# Side-chain replacements in an antibody Fv against TusB

A histidine on a helix of the target stood out in this binding site, enclosed by aromatic rings and backbone hydrogen bonds from the antibody. The target was the tRNA 5-methylaminomethyl-2-thiouridine synthase TusB from Nitrincola, and the binder was an Fv with a heavy chain (HC) and a light chain (LC). All structures and binding outcomes here were computational estimates, and none was measured.

Target sequence: MSRSLHTLNTPPSDTDTLSHCLMALSEGDELLLIEDAVYFTLPAHRHKLPSGVPIHALAVDLQARGLTNATDISIISDPEFVNLTLHCNRVVSWF

Starting Fv: VH: EVKLVESGGDLVKPGGSLKLSCAASGFTFSRYDMSWVRQTPDKRLEWVATINNNGSEKYYPDSVKGRFTISRDNAKNTLYLQIDSLKSEDTAIYFCARLGVAGSLAYWGQGTSVTVSS VL: DIVMTQSPATLSVTPGDRVSLSCRASQTVDGYLHWYQQKSHESPRLLIKFASMLESGIPSRFSGSGSGSDFTLSINSVEPEDVGVYYCQNSDTYPFTFGGGTKLEIK

In silico complex, binder last:
């Protein structure tokens, strides 16, 4: 029926917030990493993200933290984020 | 229905090589990270390799690093494990597994048997 | 490497018993702890993911609890089909490591 965009903005050390996000994911949903959640793109943390889900990371948040290498994660701009929300039925924020 | 079918297990001599395959169906293979896990005769489970969805990152434990190579062909929906310089310690059933959330191994194949014996 | 220690090694029970299986990690793994069941001549099957999340299709008599480095798999009322070996697995840090297993038997 609907496709949700989940935004996550807490770091890998916040396992409670991640747990709630993972419980709510459904087939067809997408995940966007913002703020401190962009640290999941580091090699030490990448495996903690769900497999089989399209995963995006916001470019400005990566730049602000000096993170430049996200080999299998889509890096998106603010206009691309807006466009992504238009193609999803709802946005759910996890903080 | 998610289906993973391993093949290529055999009886080989120490120092030999073998290539295992895992045929995937029932899901979009190219979206998922994949692993190989082996079970030794004493029933202990040991993770031996992980590859991410596009094949750009590969991970191994020190026990097999340099001898094992995980690879995938997303056009053929197939996962591979090249096993070189085989040792008796490599005798095991080798399982193909699809990663789920947080590093869990959500789906497993039936396994293929590798025996290293002189 | 994170060592996963399971106890007891073997547990013999009567159907209907409540049972608890222990898994201890050599360092904190937080929620990156998963439980598997392996029946005779079968592949392992994921039961519990992320310490306490029940996998789809798994009976509700199974539950997971614990945090940090100490974890428990509970079976509220054991059924004959629950015979098998139960493994815990760390995914906090590479290498992923498994416990030695707990064998569940019916008396």
């Amino acid at each position: 029926m609907s496709r949700s965009l989940h935004t996550l903005n807490t770091p890998p050390s916040d396992t409670d917030t991640l747990s709630h996000c993972l419980m709510a994911l459904s087939e067809g949903d997408e995940l966007l990493l913002i703020e401190d959640a962009v640290y999941f793109t580091l090699p030490a943390h990448r495996h903690k993200l769900p497999s089989g889900v399209p995963i995006h990371a916001l470019a400005v948040d990566l730049q602000a933290r000096g993170l430049t290498n996200a080999t299998d994660i889509s890096i998106i701009s603010d206009p691309e984020f807006v466009n992504l929300t238009l193609h999803c039925n709802r946005v759910v924020s996890w903080f | 229905e998610v289906k993973l079918v391993e093949s290529g297990g055999d009886l080989v001599k120490p120092g030999g090589s073998l290539k295992l395959s895992c045929a995937a169906s029932g899901f979009t293979f190219s979206r998922y990270d994949m692993s190989w896990v082996r079970q030794t005769p004493d029933k202990r489970l040991e993770w031996v390799a992980t590859i991410n969805n596009n094949g750009s990152e590969k991970y191994y434990p020190d026990s097999v690093k340099g001898r094992f190579t995980i690879s995938r062909d997303n056009a053929k929906n197939t996962l591979y494990l090249q096993i070189d310089s085989l040792k008796s310690e490599d005798t095991a059933i080798y399982f193909c597994a699809r990663l789920g959330v947080a590093g869990s191994l959500a789906y497993w194949g039936q396994g293929t048997s590798v025996t290293v014996s002189s | 490497d994170i060592v996963m220690t399971q106890s007891p090694a073997t547990l013999s029970v009567t159907p209907g018993d409540r049972v608890s299986l222990s898994c201890r990690a050599s360092q904190t793994v937080d929620g990156y702890l998963h439980w598997y069941q392996q029946k005779s001549h079968e592949s392992p099957r994921l039961l519990i993911k992320f310490a306490s999340m029940l996998e789809s299709g798994i009976p509700s008599r199974f539950s997971g609890s614990g945090s940090g480095s100490d974890f428990t798999l509970s079976i509220n009322s054991v059924e004959p089909e629950d015979v098998g070996v139960y493994y815990c697995q760390n995914s906090d840090t590479y290498p992923f490591t498994f416990g030695g297993g707990t064998k569940l038997e019916i008396k």

Numbering runs sequentially along each chain, and residues without an HC or LC label belong to the target. The histidine, His47, lay against LC Tyr94 and LC Phe96. The LC also covered a helix running from Thr15 to Met23, while the HC met Arg46 and the loops bearing Ser51, Gly52, Thr71 and Asp72. Each variant was compared with the parent sequence, the best design up to that point.

## Variant 1: glutamine in place of HC Leu99, glutamate in place of HC Ala102

Predicted affinity fell sharply. HC Gln99 lacked the leucine's backbone hydrogen bond to Ser51, and HC Tyr32 stopped packing on Ser51 and Gly52. HC Glu102 only grazed Lys48, so its charge may have entered the interface without a partner.

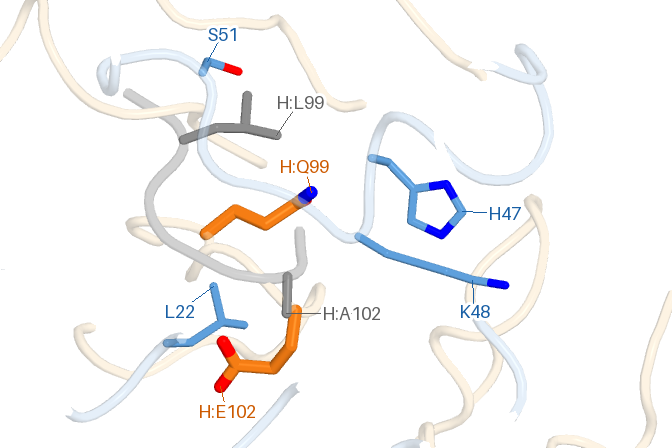
HC Gln99 and HC Glu102 near Leu22, His47, Lys48 and Ser51, with old side chains gray, new ones orange and target residues blue. Throughout, dashed lines are the polar contacts of just the one model drawn; the description keeps to bonds found in a majority of the models.

## Variant 2: glutamate in place of HC Arg31, asparagine in place of HC Tyr32, lysine in place of HC Val101, aspartate in place of LC Tyr32

This variant was far less likely to bind, by the model, and had no reliable placement on the target. In the parent sequence, the tyrosines and valine had packed against the Ser51 loop, the Thr15 helix and Lys48. Making them all polar or charged probably removed too much packing.

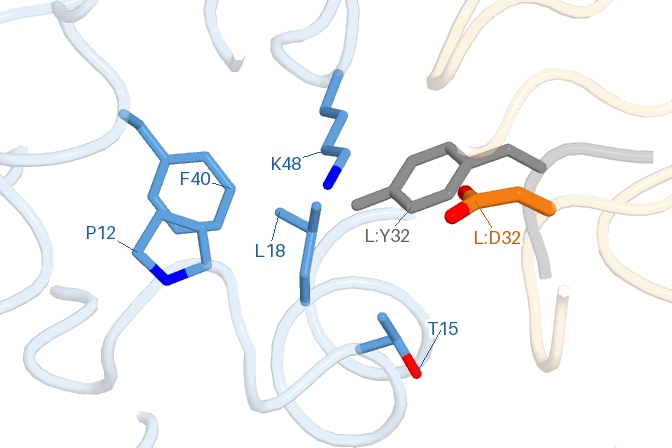
The aspartate replacement of LC Tyr32, with Thr15, Leu18 and Lys48.

## Variant 3: asparagine in place of HC Tyr32

Alone, this replacement was predicted to be harmful. The ring had rested on Ser51 and Gly52, whereas the amide hydrogen-bonded to Ser51. That bond apparently did not repay the lost packing.

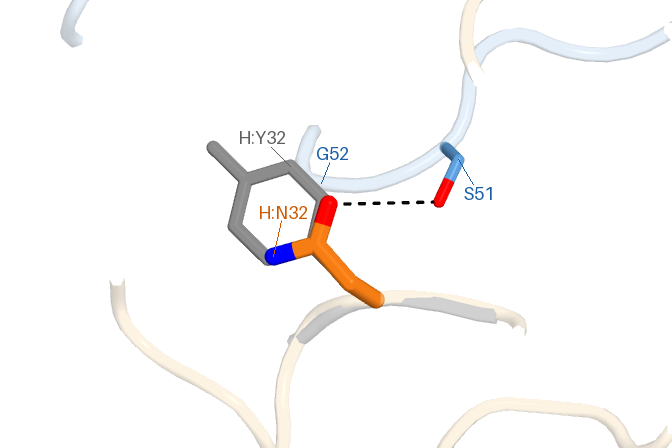
HC Asn32 beside Ser51 and Gly52.

## Variant 4: arginine in place of HC Asn53

Predicted affinity increased, and this variant became the parent sequence. The asparagine had hardly reached Asp72. Arginine packed against it, formed a salt bridge with it and hydrogen-bonded to the backbones of Val53 and Asp72, while HC Asn54 gained contacts with Thr71 and Asp72. Greater reach and a complementary charge seemed to outweigh the nearby positive charge of Arg46.

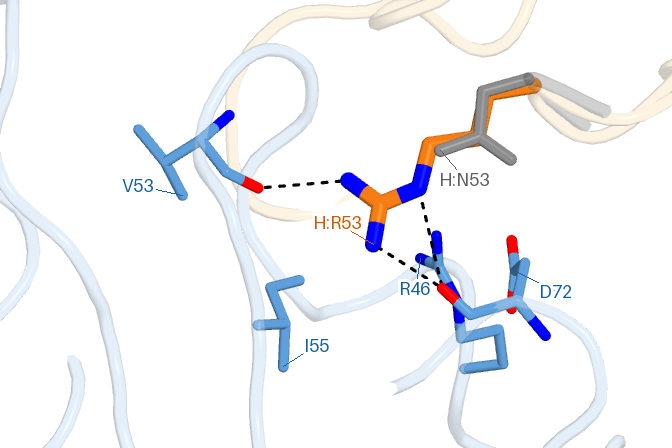
HC Arg53 among Arg46, Val53, Ile55 and Asp72.

## Variant 5: leucine in place of HC Tyr32

The leucine was predicted to destabilize the complex. It packed on Ser51 and Gly52 as tyrosine had, so the contacts did not explain the decline. A flat ring may have fitted this loop better than a branched chain.

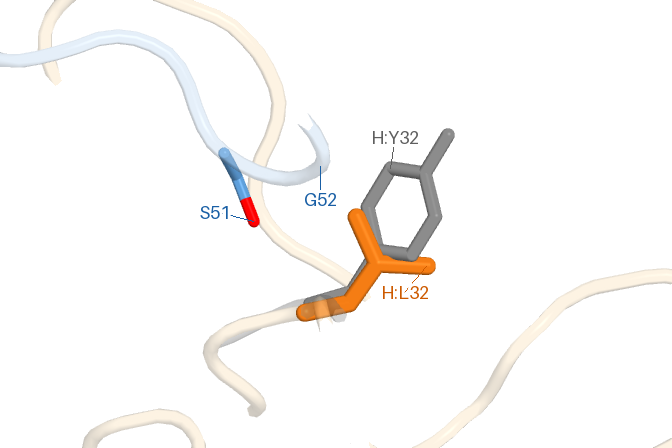
HC Leu32 beside Ser51 and Gly52.

## Variant 6: phenylalanine in place of HC Asn52, leucine in place of HC Ala102, tyrosine in place of LC Gly31, glutamate in place of LC Asp92

Predicted affinity decreased. HC Phe52 traded a hydrogen bond to Asp72 for packing on Arg46 and Asp72, and HC Arg53 lost its salt bridge. HC Leu102 reached Leu18 and Leu22 but gave up a backbone bond to Lys48. LC Tyr31 only brushed Thr15, and LC Glu92 kept the salt bridge to Lys48. The added bulk may have displaced useful polar contacts.

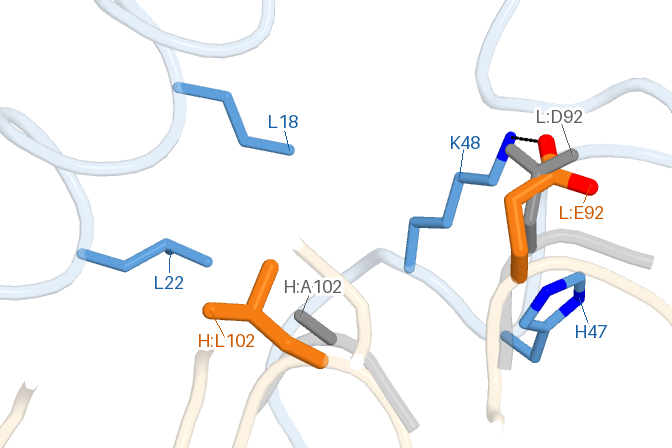
HC Leu102 and LC Glu92 with Leu18, Leu22, His47 and Lys48.

## Variant 7: glutamate in place of HC Ala102, serine in place of HC Gly103, glutamine in place of LC Asp30, glutamine in place of LC Tyr94

Together these were predicted to be harmful. HC Ser103 hydrogen-bonded to the backbones of His47 and Lys48, and LC Gln30 packed on Ser13 instead of Thr15. However, LC Gln94 lost the ring's contact with His47, and backbone bonds from HC Gly100 to Ser51 and from HC position 102 to Lys48 disappeared. Any of these losses could have contributed.

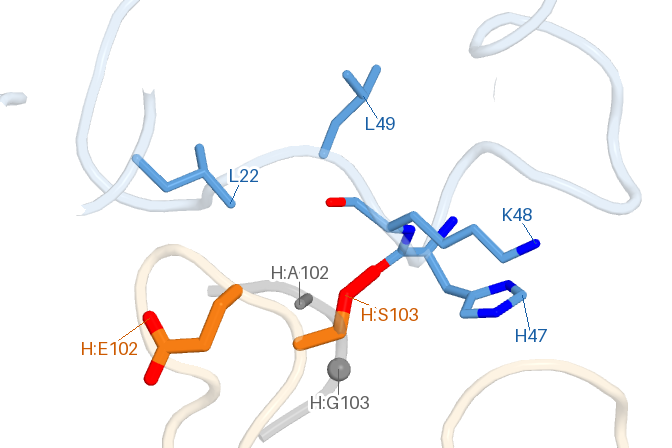
HC Glu102 and HC Ser103 near Leu22, His47, Lys48 and Leu49.

## Variant 8: glutamine in place of HC Ser56

The replacement was predicted to be harmless, with no clear gain. A hydrogen bond to Thr71 gave way to packing on the same residue, apparently an even trade, and serine was retained.

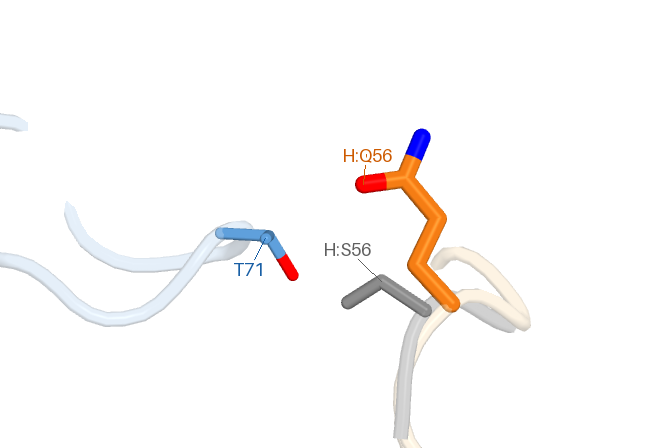
HC Gln56 beside Thr71.

## Variant 9: serine in place of HC Gly103, leucine in place of LC Gly31

Predicted affinity rose, and both replacements entered the parent sequence. HC Ser103 hydrogen-bonded to the His47 backbone, previously held through the glycine's main chain. LC Leu31 packed on Thr15, which glycine had scarcely reached, and LC Phe50 gained Leu22. Better coverage of this helix may have helped, though neither replacement was tested alone. The gain came despite HC Arg53 losing its salt bridge.

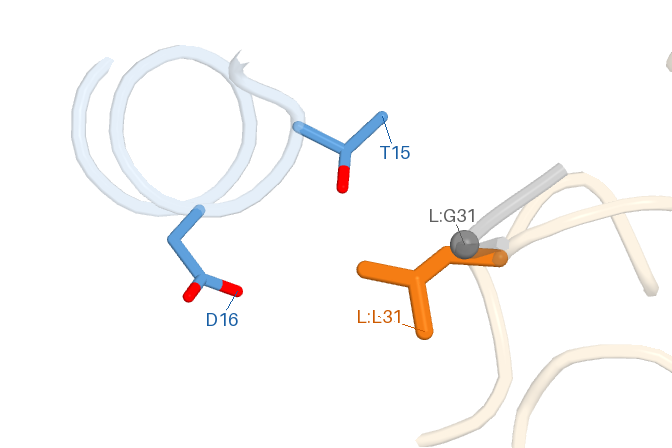
LC Leu31 with Thr15 and Asp16.

## Variant 10: asparagine in place of HC Tyr32

On this parent sequence, predicted affinity was essentially unchanged, and tyrosine stayed. The asparagine again gave up the ring's packing, but now bonded to the Gly52 backbone as well as to Ser51. That addition may explain why it cost less than in variant 3.

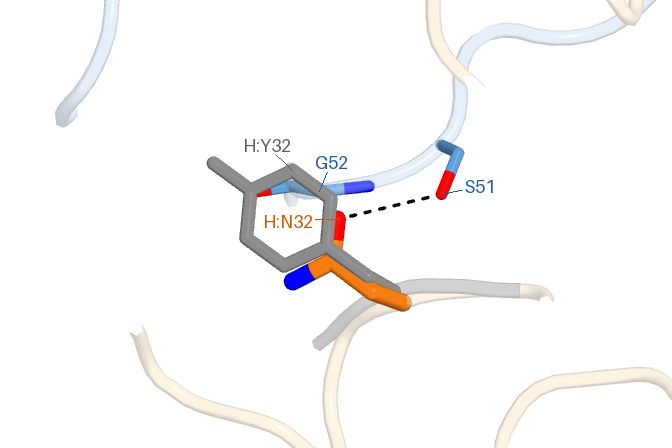
HC Asn32 with Ser51 and Gly52.

## Variant 11: isoleucine in place of HC Asn52, lysine in place of HC Arg53, histidine in place of HC Leu99, leucine in place of LC Asp92

The set was predicted to stabilize the complex and was carried forward whole. HC Lys53 restored the salt bridge to Asp72, and HC Ile52 exchanged a hydrogen bond to Asp72 for wider packing that included Arg46. HC His99 lost the backbone bond to Ser51. LC Leu92 kept its backbone bond to His47 but gave up the salt bridge to Lys48. A better fit around Asp72 plausibly outweighed these losses, although no replacement could be credited individually.

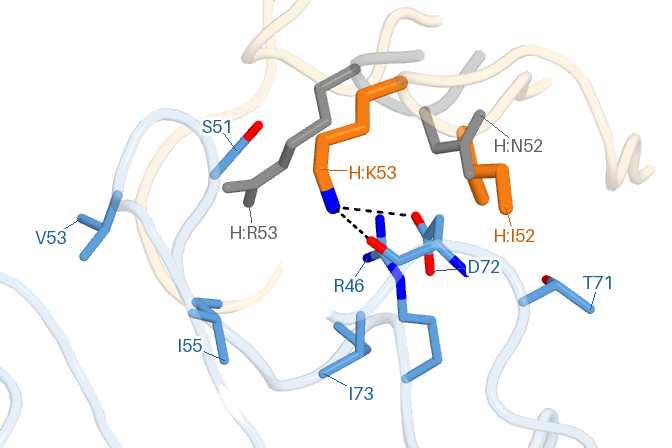
HC Ile52 and HC Lys53 near Arg46, Thr71 and Asp72.

## Variant 12: tyrosine in place of HC Lys53, glycine in place of HC Ala102, threonine in place of LC Leu92, leucine in place of LC Phe96

A large decrease in predicted affinity followed. HC Tyr53 packed on Asp72 but could not pair with its charge, and LC Leu96 lost the ring's hold on His47. Contacts changed little at HC Gly102 and LC Thr92, though HC Gly100 lost its bond to Ser51. Weakening separate anchors together was a likely cause.

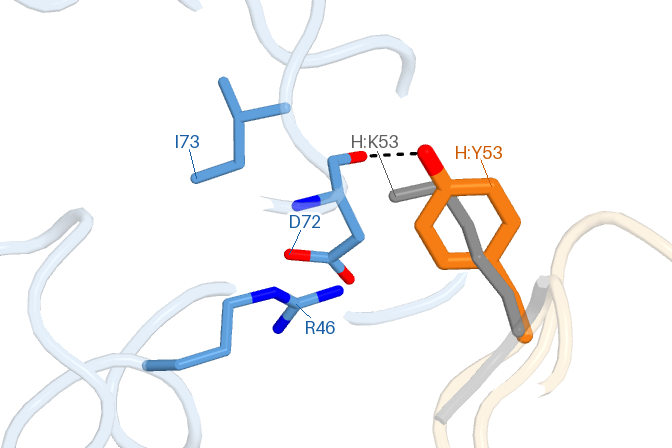
HC Tyr53 with Arg46, Asp72 and Ile73.

## Variant 13: glutamate in place of LC Tyr32, asparagine in place of LC Phe50

The model made this variant much less likely to bind. LC Phe50 had covered Thr15, Leu18, Ser19 and Leu22, a partly hydrophobic face that asparagine hardly touched. LC Glu32 lost the tyrosine's packing on Lys48 and formed no salt bridge, while LC Tyr94 came off His47. Smaller polar groups seemed poor substitutes for these rings.

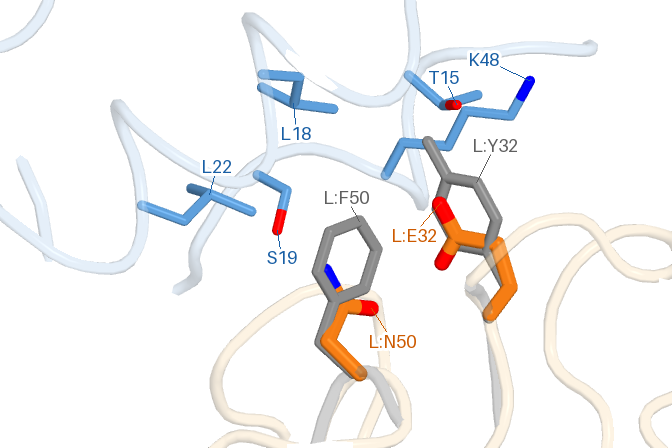
LC Glu32 and LC Asn50 with Thr15, Leu18, Ser19, Leu22 and Lys48.

## Variant 14: threonine in place of HC Ser56, glutamate in place of HC Gly100, serine in place of LC Asp30, tryptophan in place of LC Tyr32

Predicted affinity fell. HC Thr56 gained a hydrogen bond to Thr71, LC Ser30 gained one to Asp16, and LC Trp32 extended from Lys48 across the Thr15 helix. However, HC Glu100 lost glycine's backbone bond to Ser51, and LC Leu31, LC Phe50 and LC Met53 each lost some helix packing. The new contacts may have come at the expense of better ones.

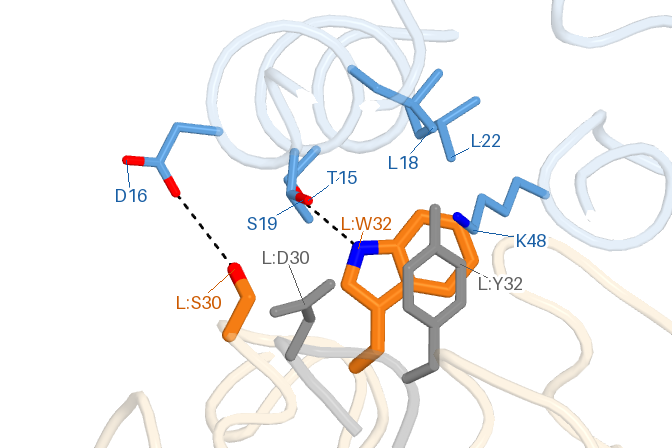
LC Ser30 and LC Trp32 with Thr15, Asp16, Leu18, Ser19, Leu22 and Lys48.

## Variant 15: serine in place of HC Asp33, phenylalanine in place of HC Ile52, arginine in place of HC Lys53, glycine in place of LC Phe96

These were predicted to destabilize the complex severely, and the Fv shifted on the target. HC Ser33 lost the salt bridge to Arg46, HC Phe52 no longer packed on Arg46, HC Arg53 missed Asp72, and LC Gly96 left His47. New salt bridges elsewhere apparently could not compensate.

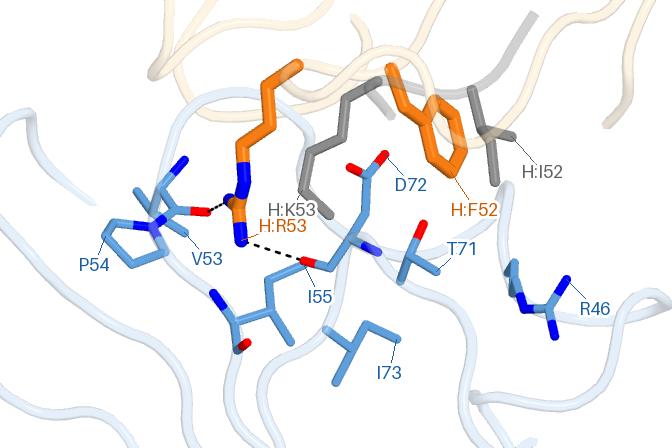
HC Phe52 and HC Arg53 near Arg46, Val53 and Asp72.

## What the predictions favored for this target

Variant 11 was the best overall, with a confidently modelled interface and far higher predicted affinity than the start. It carried HC Ile52, HC Lys53, HC His99, HC Ser103, LC Leu31 and LC Leu92.

Final Fv: VH: EVKLVESGGDLVKPGGSLKLSCAASGFTFSRYDMSWVRQTPDKRLEWVATIIKNGSEKYYPDSVKGRFTISRDNAKNTLYLQIDSLKSEDTAIYFCARHGVASSLAYWGQGTSVTVSS VL: DIVMTQSPATLSVTPGDRVSLSCRASQTVDLYLHWYQQKSHESPRLLIKFASMLESGIPSRFSGSGSGSDFTLSINSVEPEDVGVYYCQNSLTYPFTFGGGTKLEIK

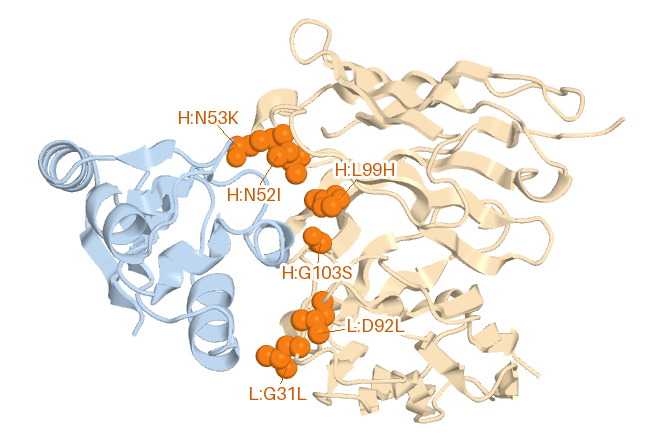
The final complex, with the target pale blue, the binder pale orange and side chains that differ from the start as orange spheres.

The predictions favored a long, positive side chain at HC position 53 facing Asp72, the clearest gain from a lone replacement. The best design also kept HC Asp33 paired with Arg46 and aromatic LC Tyr94 and LC Phe96 around His47. It covered the Thr15 helix with nonpolar LC Leu31, LC Phe50 and LC Met53, and laid LC Tyr32 on Lys48. At the Ser51 loop, the model preferred HC Gly100 with its backbone bond, and nothing surpassed HC Tyr32.

The changes to avoid were removal of the LC aromatic rings, glutamate at HC position 100 or 102, and phenylalanine at HC position 52. Each appeared only in variants with lower predicted affinity, but always alongside other replacements, so their individual costs remained uncertain.